An asparagine sits in a loop at one edge of this binding site, next to a strand rich in isoleucine and lysine and a helix bearing charged side chains. The target is a bacterial dinitrogenase iron-molybdenum cofactor biosynthesis domain-containing protein, and the binder is a nanobody. All structures and binding outcomes here are computed, not measured.

Target sequence: MKVGVVLEDEKGLNGDVCAHFGQCKYFLIADIDNDKKKIININIVPNLAQHGGGGCVAVDEILKHNVTHVIAGGMGMGAQQKFLSAAVKVFGCSGKVQTALDNLMKDSLGGIDPCLDHGKGDECH

Starting nanobody: QVQLVESGGGLVQVGGSLRLSCVVSGSVSSLSYVGWYRQAPGKRREMVADIFSEDNIDYAGSVKGRFTISRDNAKKTSYLQMNNVKPEDTGVYYCRLLYSGEYWGQGTQVTVSS

Modelled complex:
Amino acid sequence: MKVGVVLEDEKGLNGDVCAHFGQCKYFLIADIDNDKKKIININIVPNLAQHGGGGCVAVDEILKHNVTHVIAGGMGMGAQQKFLSAAVKVFGCSGKVQTALDNLMKDSLGGIDPCLDHGKGDECH
Amino acid sequence: QVQLVESGGGLVQVGGSLRLSCVVSGSVSSLSYVGWYRQAPGKRREMVADIFSEDNIDYAGSVKGRFTISRDNAKKTSYLQMNNVKPEDTGVYYCRLLYSGEYWGQGTQVTVSS
């Protein structure tokens, strides 16, 4: 599976999960062998939508990386619907990226909170 | 720039012990995902041990109970404690880090003599 994690900075696995999907500066893209529960590889890419495209444009940007799963601190309902339409699973988590990926591999992450993301450039349509 | 340097390799007798060290330098705050791999002559490089979290430590079946991986994030160093070594443990041992990408060290030779 291919997991996108929204980041505040370029610190990779040492960084923090970004609280607002559409406003985050970077994506961490992790290739995971879910049968072995192992991260195979990672890379960091800039979120080219951060300059006012909102959550809808950020969805388009991360989908270019063929992600099957996305982790963010919060995400607007329009962005969540766009991921659902693309058959991408969305999870909510705060704290360290390393911890978020560990919890994803343990099936310990829950759904994402839409209330944290609405009202600040993350509207879709 | 992230660099990995292994040390502590050398000659060890069958049944003996050896501790390998991997020192990580550069802009790395912790060793989020560090592992040890080995390659014997004419063979593919194989995983020996890795550590992602305190609950996600893995060993190759051939080394379980004999080898222990650890890390000291304050020193940015990973250790591989090799106990009760066997001739088949001979090879070049490499440190691997996932951080912002994939990083490898130059390797350190371990030779097990009878």

Numbering runs sequentially along each chain, without an antibody scheme. Replacements are always in the nanobody, and target residues are marked as such. Each variant is compared with the template, the best design so far.

Problem. The first variant changes S to G at position 30 and L to P at position 31 in CDR1, and D to G at position 55 in CDR2. S30 hydrogen-bonds to target N14, L31 has no stable contact, and D55 forms a salt bridge with target K106. Should we expect a boost in binding?

Solution. No, a large decline is predicted, and no reliable pose emerges. Lost polar side chains or a reshaped CDR1 could be responsible, but the replacements cannot be separated.

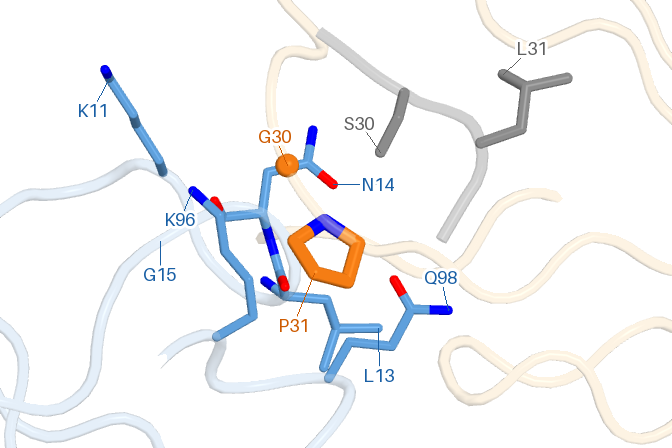
Replacements at positions 30 and 31, overlaid on the template pose near target L13, N14 and Q98, with old side chains gray, new ones orange and target residues blue. Only one of the repeated predictions is pictured each time, with dashes for its possible hydrogen bonds; the discussion ignores those that don't recur across predictions.

Problem. CDR3's S100 only grazes target E10, I42, N43 and I44. Is S to N at position 100 a gain-of-binding variant?

Solution. Yes, it gains predicted binding and becomes the template. N100 hydrogen-bonds to the backbone of target E10 and rests against target I44, while nanobody L98 picks up target I42. The longer amide probably spans a gap that serine leaves open.

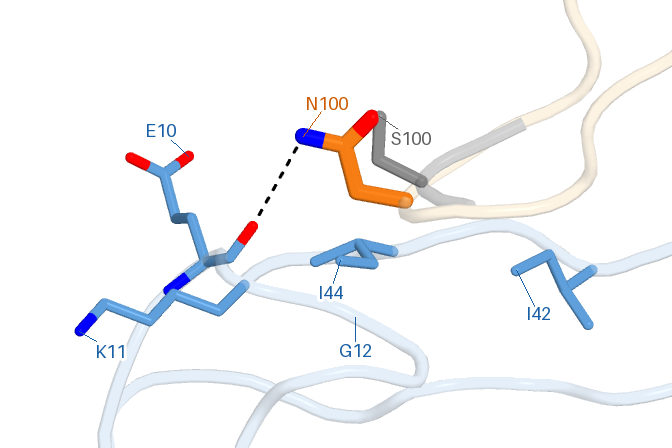
S to N at position 100, with target E10, I42 and I44.

Problem. Y33 in CDR1 leans on target I39. What is the call on Y to F at position 33: keep, cut or indifferent?

Solution. Cut; predicted binding worsens sharply, with no dependable pose. Only a hydroxyl is removed, and the contact with target I39 does not explain so large an effect.

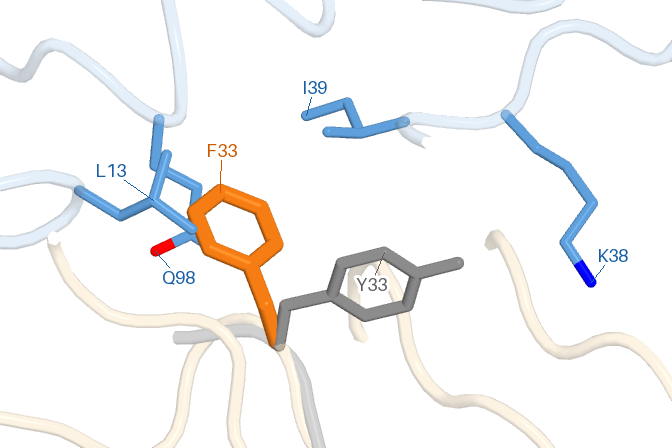
Y to F at position 33, overlaid on the template pose near target L13 and I39.

Problem. Y to L at position 33 offers target I39 an aliphatic partner in place of the ring. Is this variant a tighter or a looser binder?

Solution. Much looser, by prediction, and again the pose is uncertain. Hydrophobic character alone seems insufficient here.

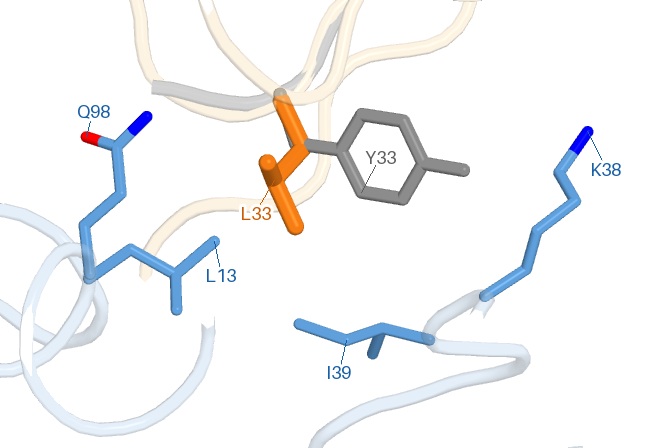
Y to L at position 33, overlaid on the template pose near target L13 and I39.

Problem. Y to S at position 33 exchanges the ring beside target I39 for a short polar group. Does it compromise binding?

Solution. Yes, modelled binding falls. S33 merely brushes target L13, nanobody S32 loses a backbone hydrogen bond to target Q98, and nanobody F52 shifts from target Q98 and D102 toward K38. Tyrosine may help seat its neighbors, though the contacts leave unclear why serine costs less than phenylalanine or leucine.

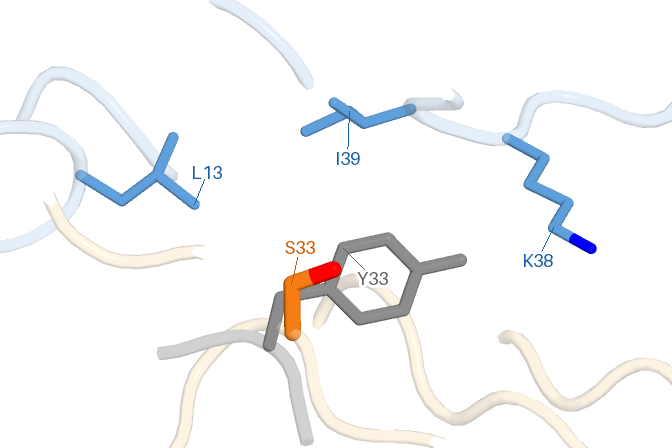
Y to S at position 33, with target L13, K38 and I39.

Problem. S29 in CDR1 hydrogen-bonds to target N14. Should we expect S to Y at position 29 to boost binding?

Solution. No, expect a decline. Y29 finds no lasting partner, and the two CDR3 contacts with target E10 and I42 disappear. A short polar side chain probably fits the target's asparagine better than a bulky ring does.

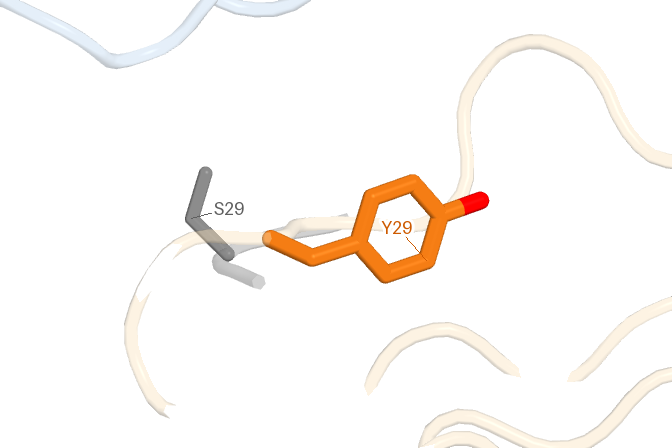
S to Y at position 29, with the template overlaid on the variant's pose and no target residue near enough to draw.

Problem. D58 in CDR2 forms a salt bridge with target K38. Does D to Q at position 58 count as a gain of binding?

Solution. No, the predicted loss is large, and no convincing pose remains. A neutral amide cannot balance lysine's charge, which suggests that the salt bridge matters.

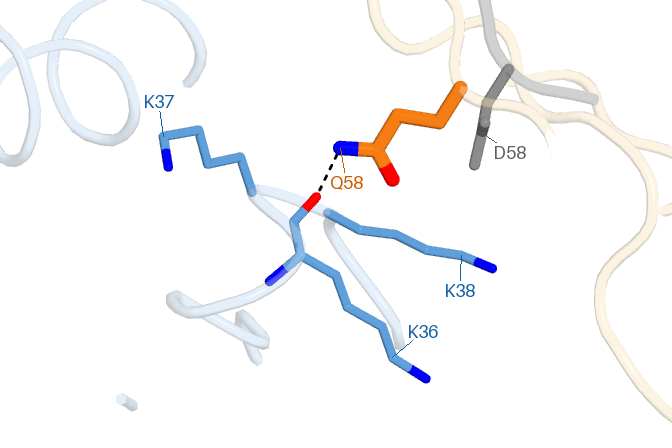
D to Q at position 58, with target K36, K37 and K38.

Problem. F52 in CDR2 lies against target I39 on the strand and Q98, D102 and M105 on the helix. Should we keep or cut F to L at position 52?

Solution. Cut; computed binding worsens. L52 rests on target K38 instead, and nanobody S32 loses its backbone bond to target Q98. Leucine seems too small to bridge strand and helix.

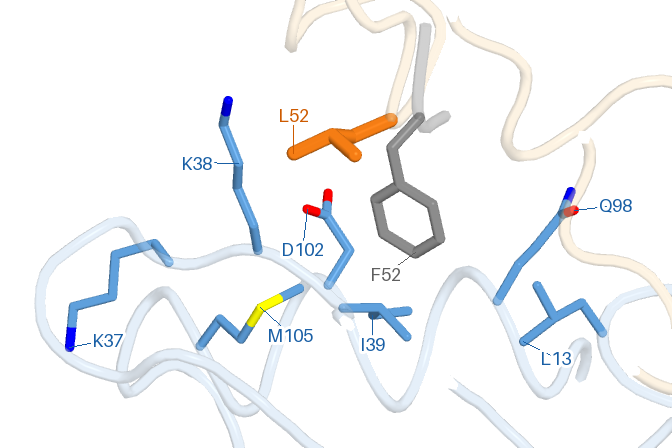
F to L at position 52, with target K38, I39, Q98, D102 and M105.

Problem. Y99 in CDR3 contacts target K11 and N14, and its backbone hydrogen-bonds to that of target L13. Is Y to V at position 99 tighter or looser?

Solution. Tighter, in the prediction, and it becomes the template. V99 keeps the backbone bond and the contact with target N14 but gives up target K11, while nanobody N100 leaves target I44. The contacts do not explain the gain, though valine's preference for an extended backbone may help.

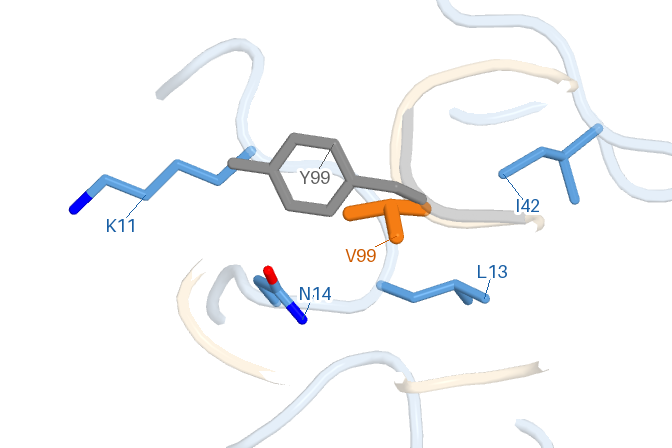
Y to V at position 99, with target K11, L13 and N14.

Problem. R96 in CDR3 hydrogen-bonds to the backbone of target I40. Does R to S at position 96 compromise binding?

Solution. Yes, predicted binding drops severely, leaving no trustworthy pose. Serine is presumably too short to reach the target strand.

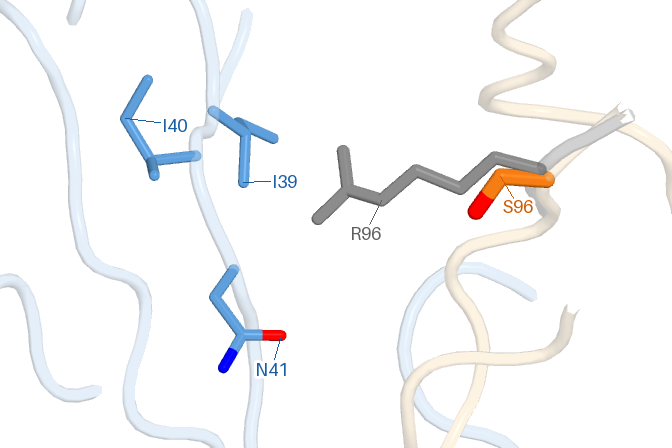
R to S at position 96, overlaid on the template pose near target I39, I40 and N41.

Problem. D to S at position 55 removes the acid that pairs with target K106. Should we expect a boost?

Solution. Yes, a boost is predicted, and this is the new template. S55 only skims target D102 and K106. Nanobody S32 settles against target Q98, although Y33 loses target I39 and N100 loses its bond to target E10. Relief of repulsion from target D102 may outweigh the lost salt bridge.

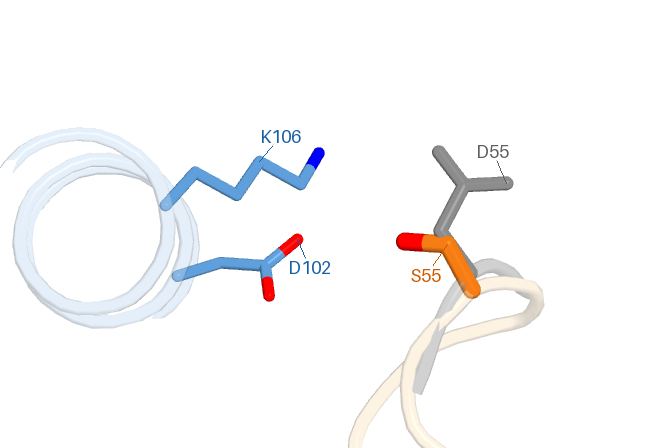
D to S at position 55, with target D102 and K106.

Problem. S32 in CDR1 nestles against target L13 and Q98 and hydrogen-bonds to target N14 and Q98. Is S to E at position 32 a gain-of-binding variant?

Solution. No, it loses predicted binding. E32 still touches target L13 and Q98 but makes neither hydrogen bond, and restored contacts at nanobody Y33 and N100 do not compensate. The space seems ill suited to a long, charged side chain.

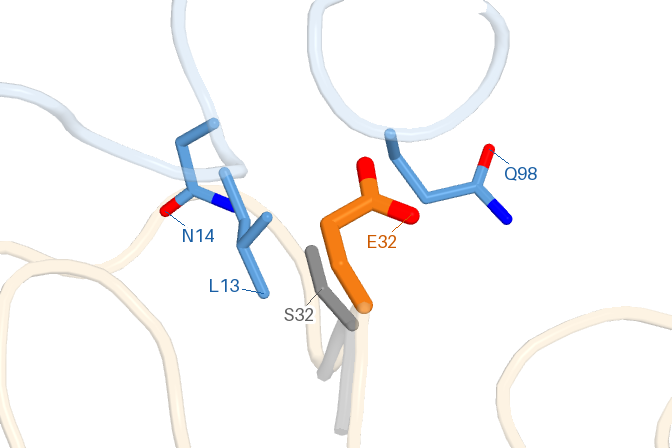
S to E at position 32, with target L13, N14 and Q98.

Problem. This variant combines V to N at position 28, D to P at position 50 and N to R at position 100. V28 grazes target N14, D50 forms a salt bridge with target K38, and N100 lies loosely by target E10 to G12, I42 and I44. Keep or cut?

Solution. Cut; modelled binding is far worse, with no settled pose. Trading a salt bridge for proline is a plausible cause, but no replacement is isolated.

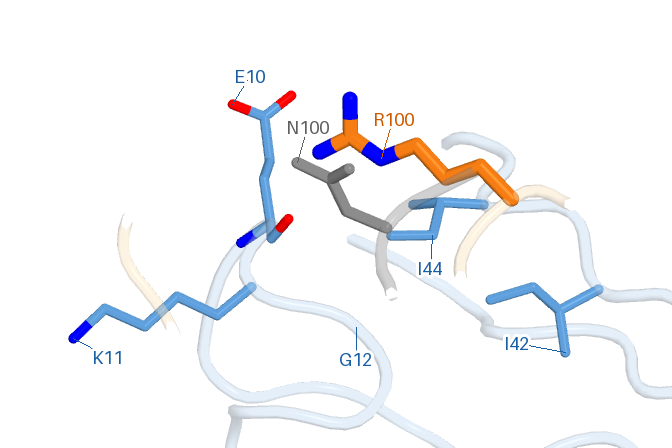
N to R at position 100, overlaid on the template pose near target E10, K11 and I42.

Problem. Take Y to A at position 33, D to Y at position 58 and E to G at position 102. Y33 now just brushes target L13 and I39, D58 pairs with target K38, and CDR3's E102 grazes target N41. Tighter or looser?

Solution. The prediction is far looser, without a credible pose. This agrees with the single replacements at positions 33 and 58, though the blame cannot be divided.

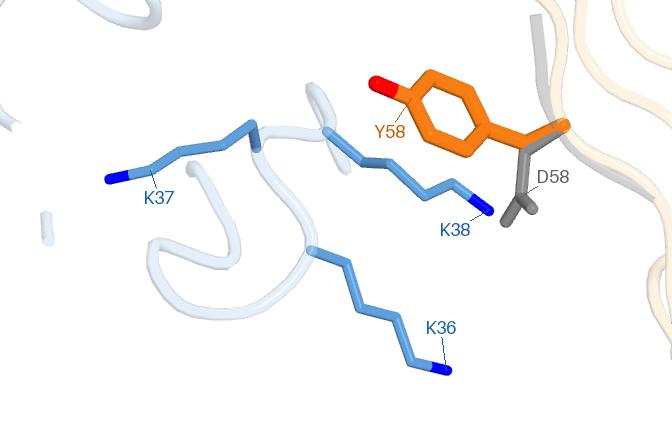
D to Y at position 58, overlaid on the template pose near target K37 and K38.

Problem. S53 in CDR2 hydrogen-bonds to target D102. Does S to N at position 53 compromise binding?

Solution. Yes, it lowers predicted binding. N53 keeps the bond, but nanobody F52 loses contact with target L101. The larger side chain may nudge the ring off its seat.

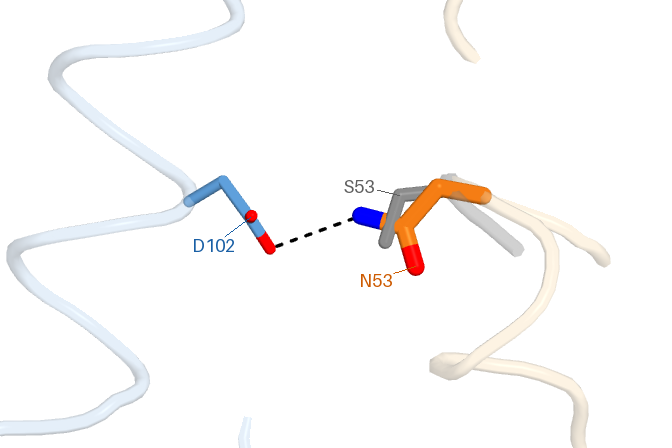
S to N at position 53, with target D102.

Problem. Consider S to F at position 29, S to V at position 32 and V to F at position 99. All three template residues contact target N14, the serines through hydrogen bonds. Should we expect a boost?

Solution. No, expect a steep decline; the model finds no secure pose. Added bulk and lost hydroxyls around target N14 may be responsible, but the individual effects are unknown.

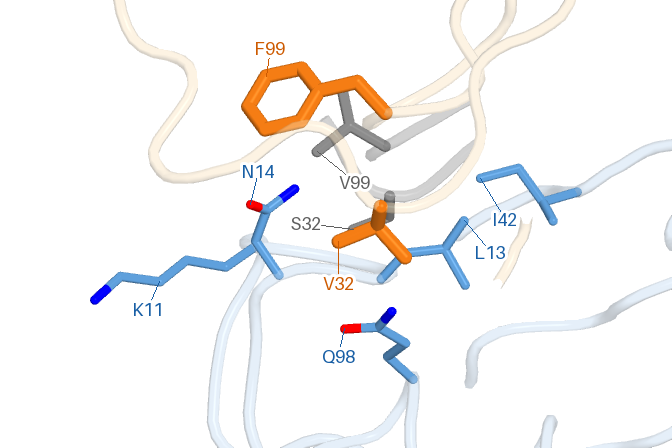
Replacements at positions 32 and 99, with target L13, N14 and Q98.

Problem. Combine S to T at position 30, S to G at position 32 and E to Q at position 102. Both serines hydrogen-bond to target N14, S32 also contacts target L13 and Q98, and E102 grazes target N41. Is this a gain-of-binding variant?

Solution. Yes, it gains predicted binding and becomes the template. T30 preserves the bonds to target N14, G32 bonds through its backbone to target Q98, and Q102 stays peripheral. Nanobody N100 now rests on target K11. Glycine may allow a closer fit, but the credit belongs to the set.

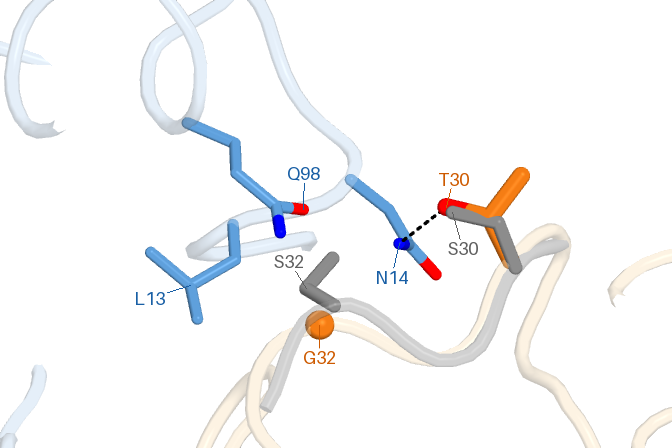
Replacements at positions 30 and 32, with target L13, N14 and Q98.

This last template is the best design overall, carrying T30, G32, S55, V99, N100 and Q102. Its predicted binding is far better than that of the starting nanobody, and its interface is modelled with confidence.

Final nanobody: QVQLVESGGGLVQVGGSLRLSCVVSGSVSTLGYVGWYRQAPGKRREMVADIFSESNIDYAGSVKGRFTISRDNAKKTSYLQMNNVKPEDTGVYYCRLLVNGQYWGQGTQVTVSS

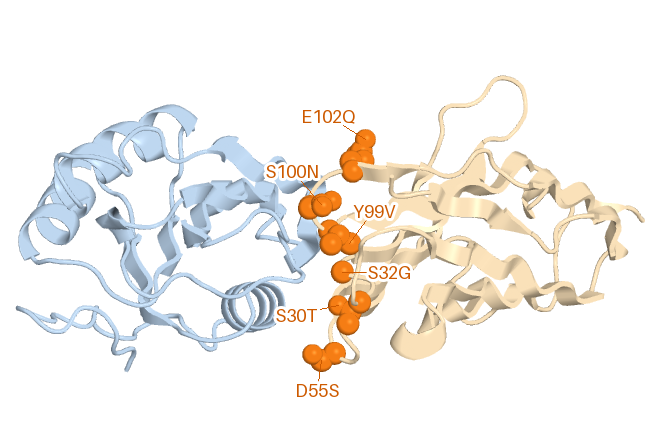
The final complex, with the target pale blue, the nanobody pale orange and side chains that differ from the start as orange spheres.

At the target's loop, the predictions favor small hydroxyl side chains at nanobody positions 29 and 30 to bond with target N14, and a very small residue at position 32. They also favor valine at position 99, whose backbone pairs with target L13, and asparagine at position 100.

Along the strand, they favor aspartate at position 58 facing target K38, and arginine at position 96 reaching the backbone of target I40. Nanobody D50 also pairs with that lysine, though it is never tested alone. At the helix, they favor phenylalanine at position 52, with serines at positions 53 and 55 to bond with target D102 and K106 in the final model.

The predictions argue against bulk at positions 29, 32 and 53, neutralizing position 58, and shortening positions 52 or 96. They also favor leaving nanobody Y33 in place, since every replacement tried there fares worse despite its sparse direct contacts.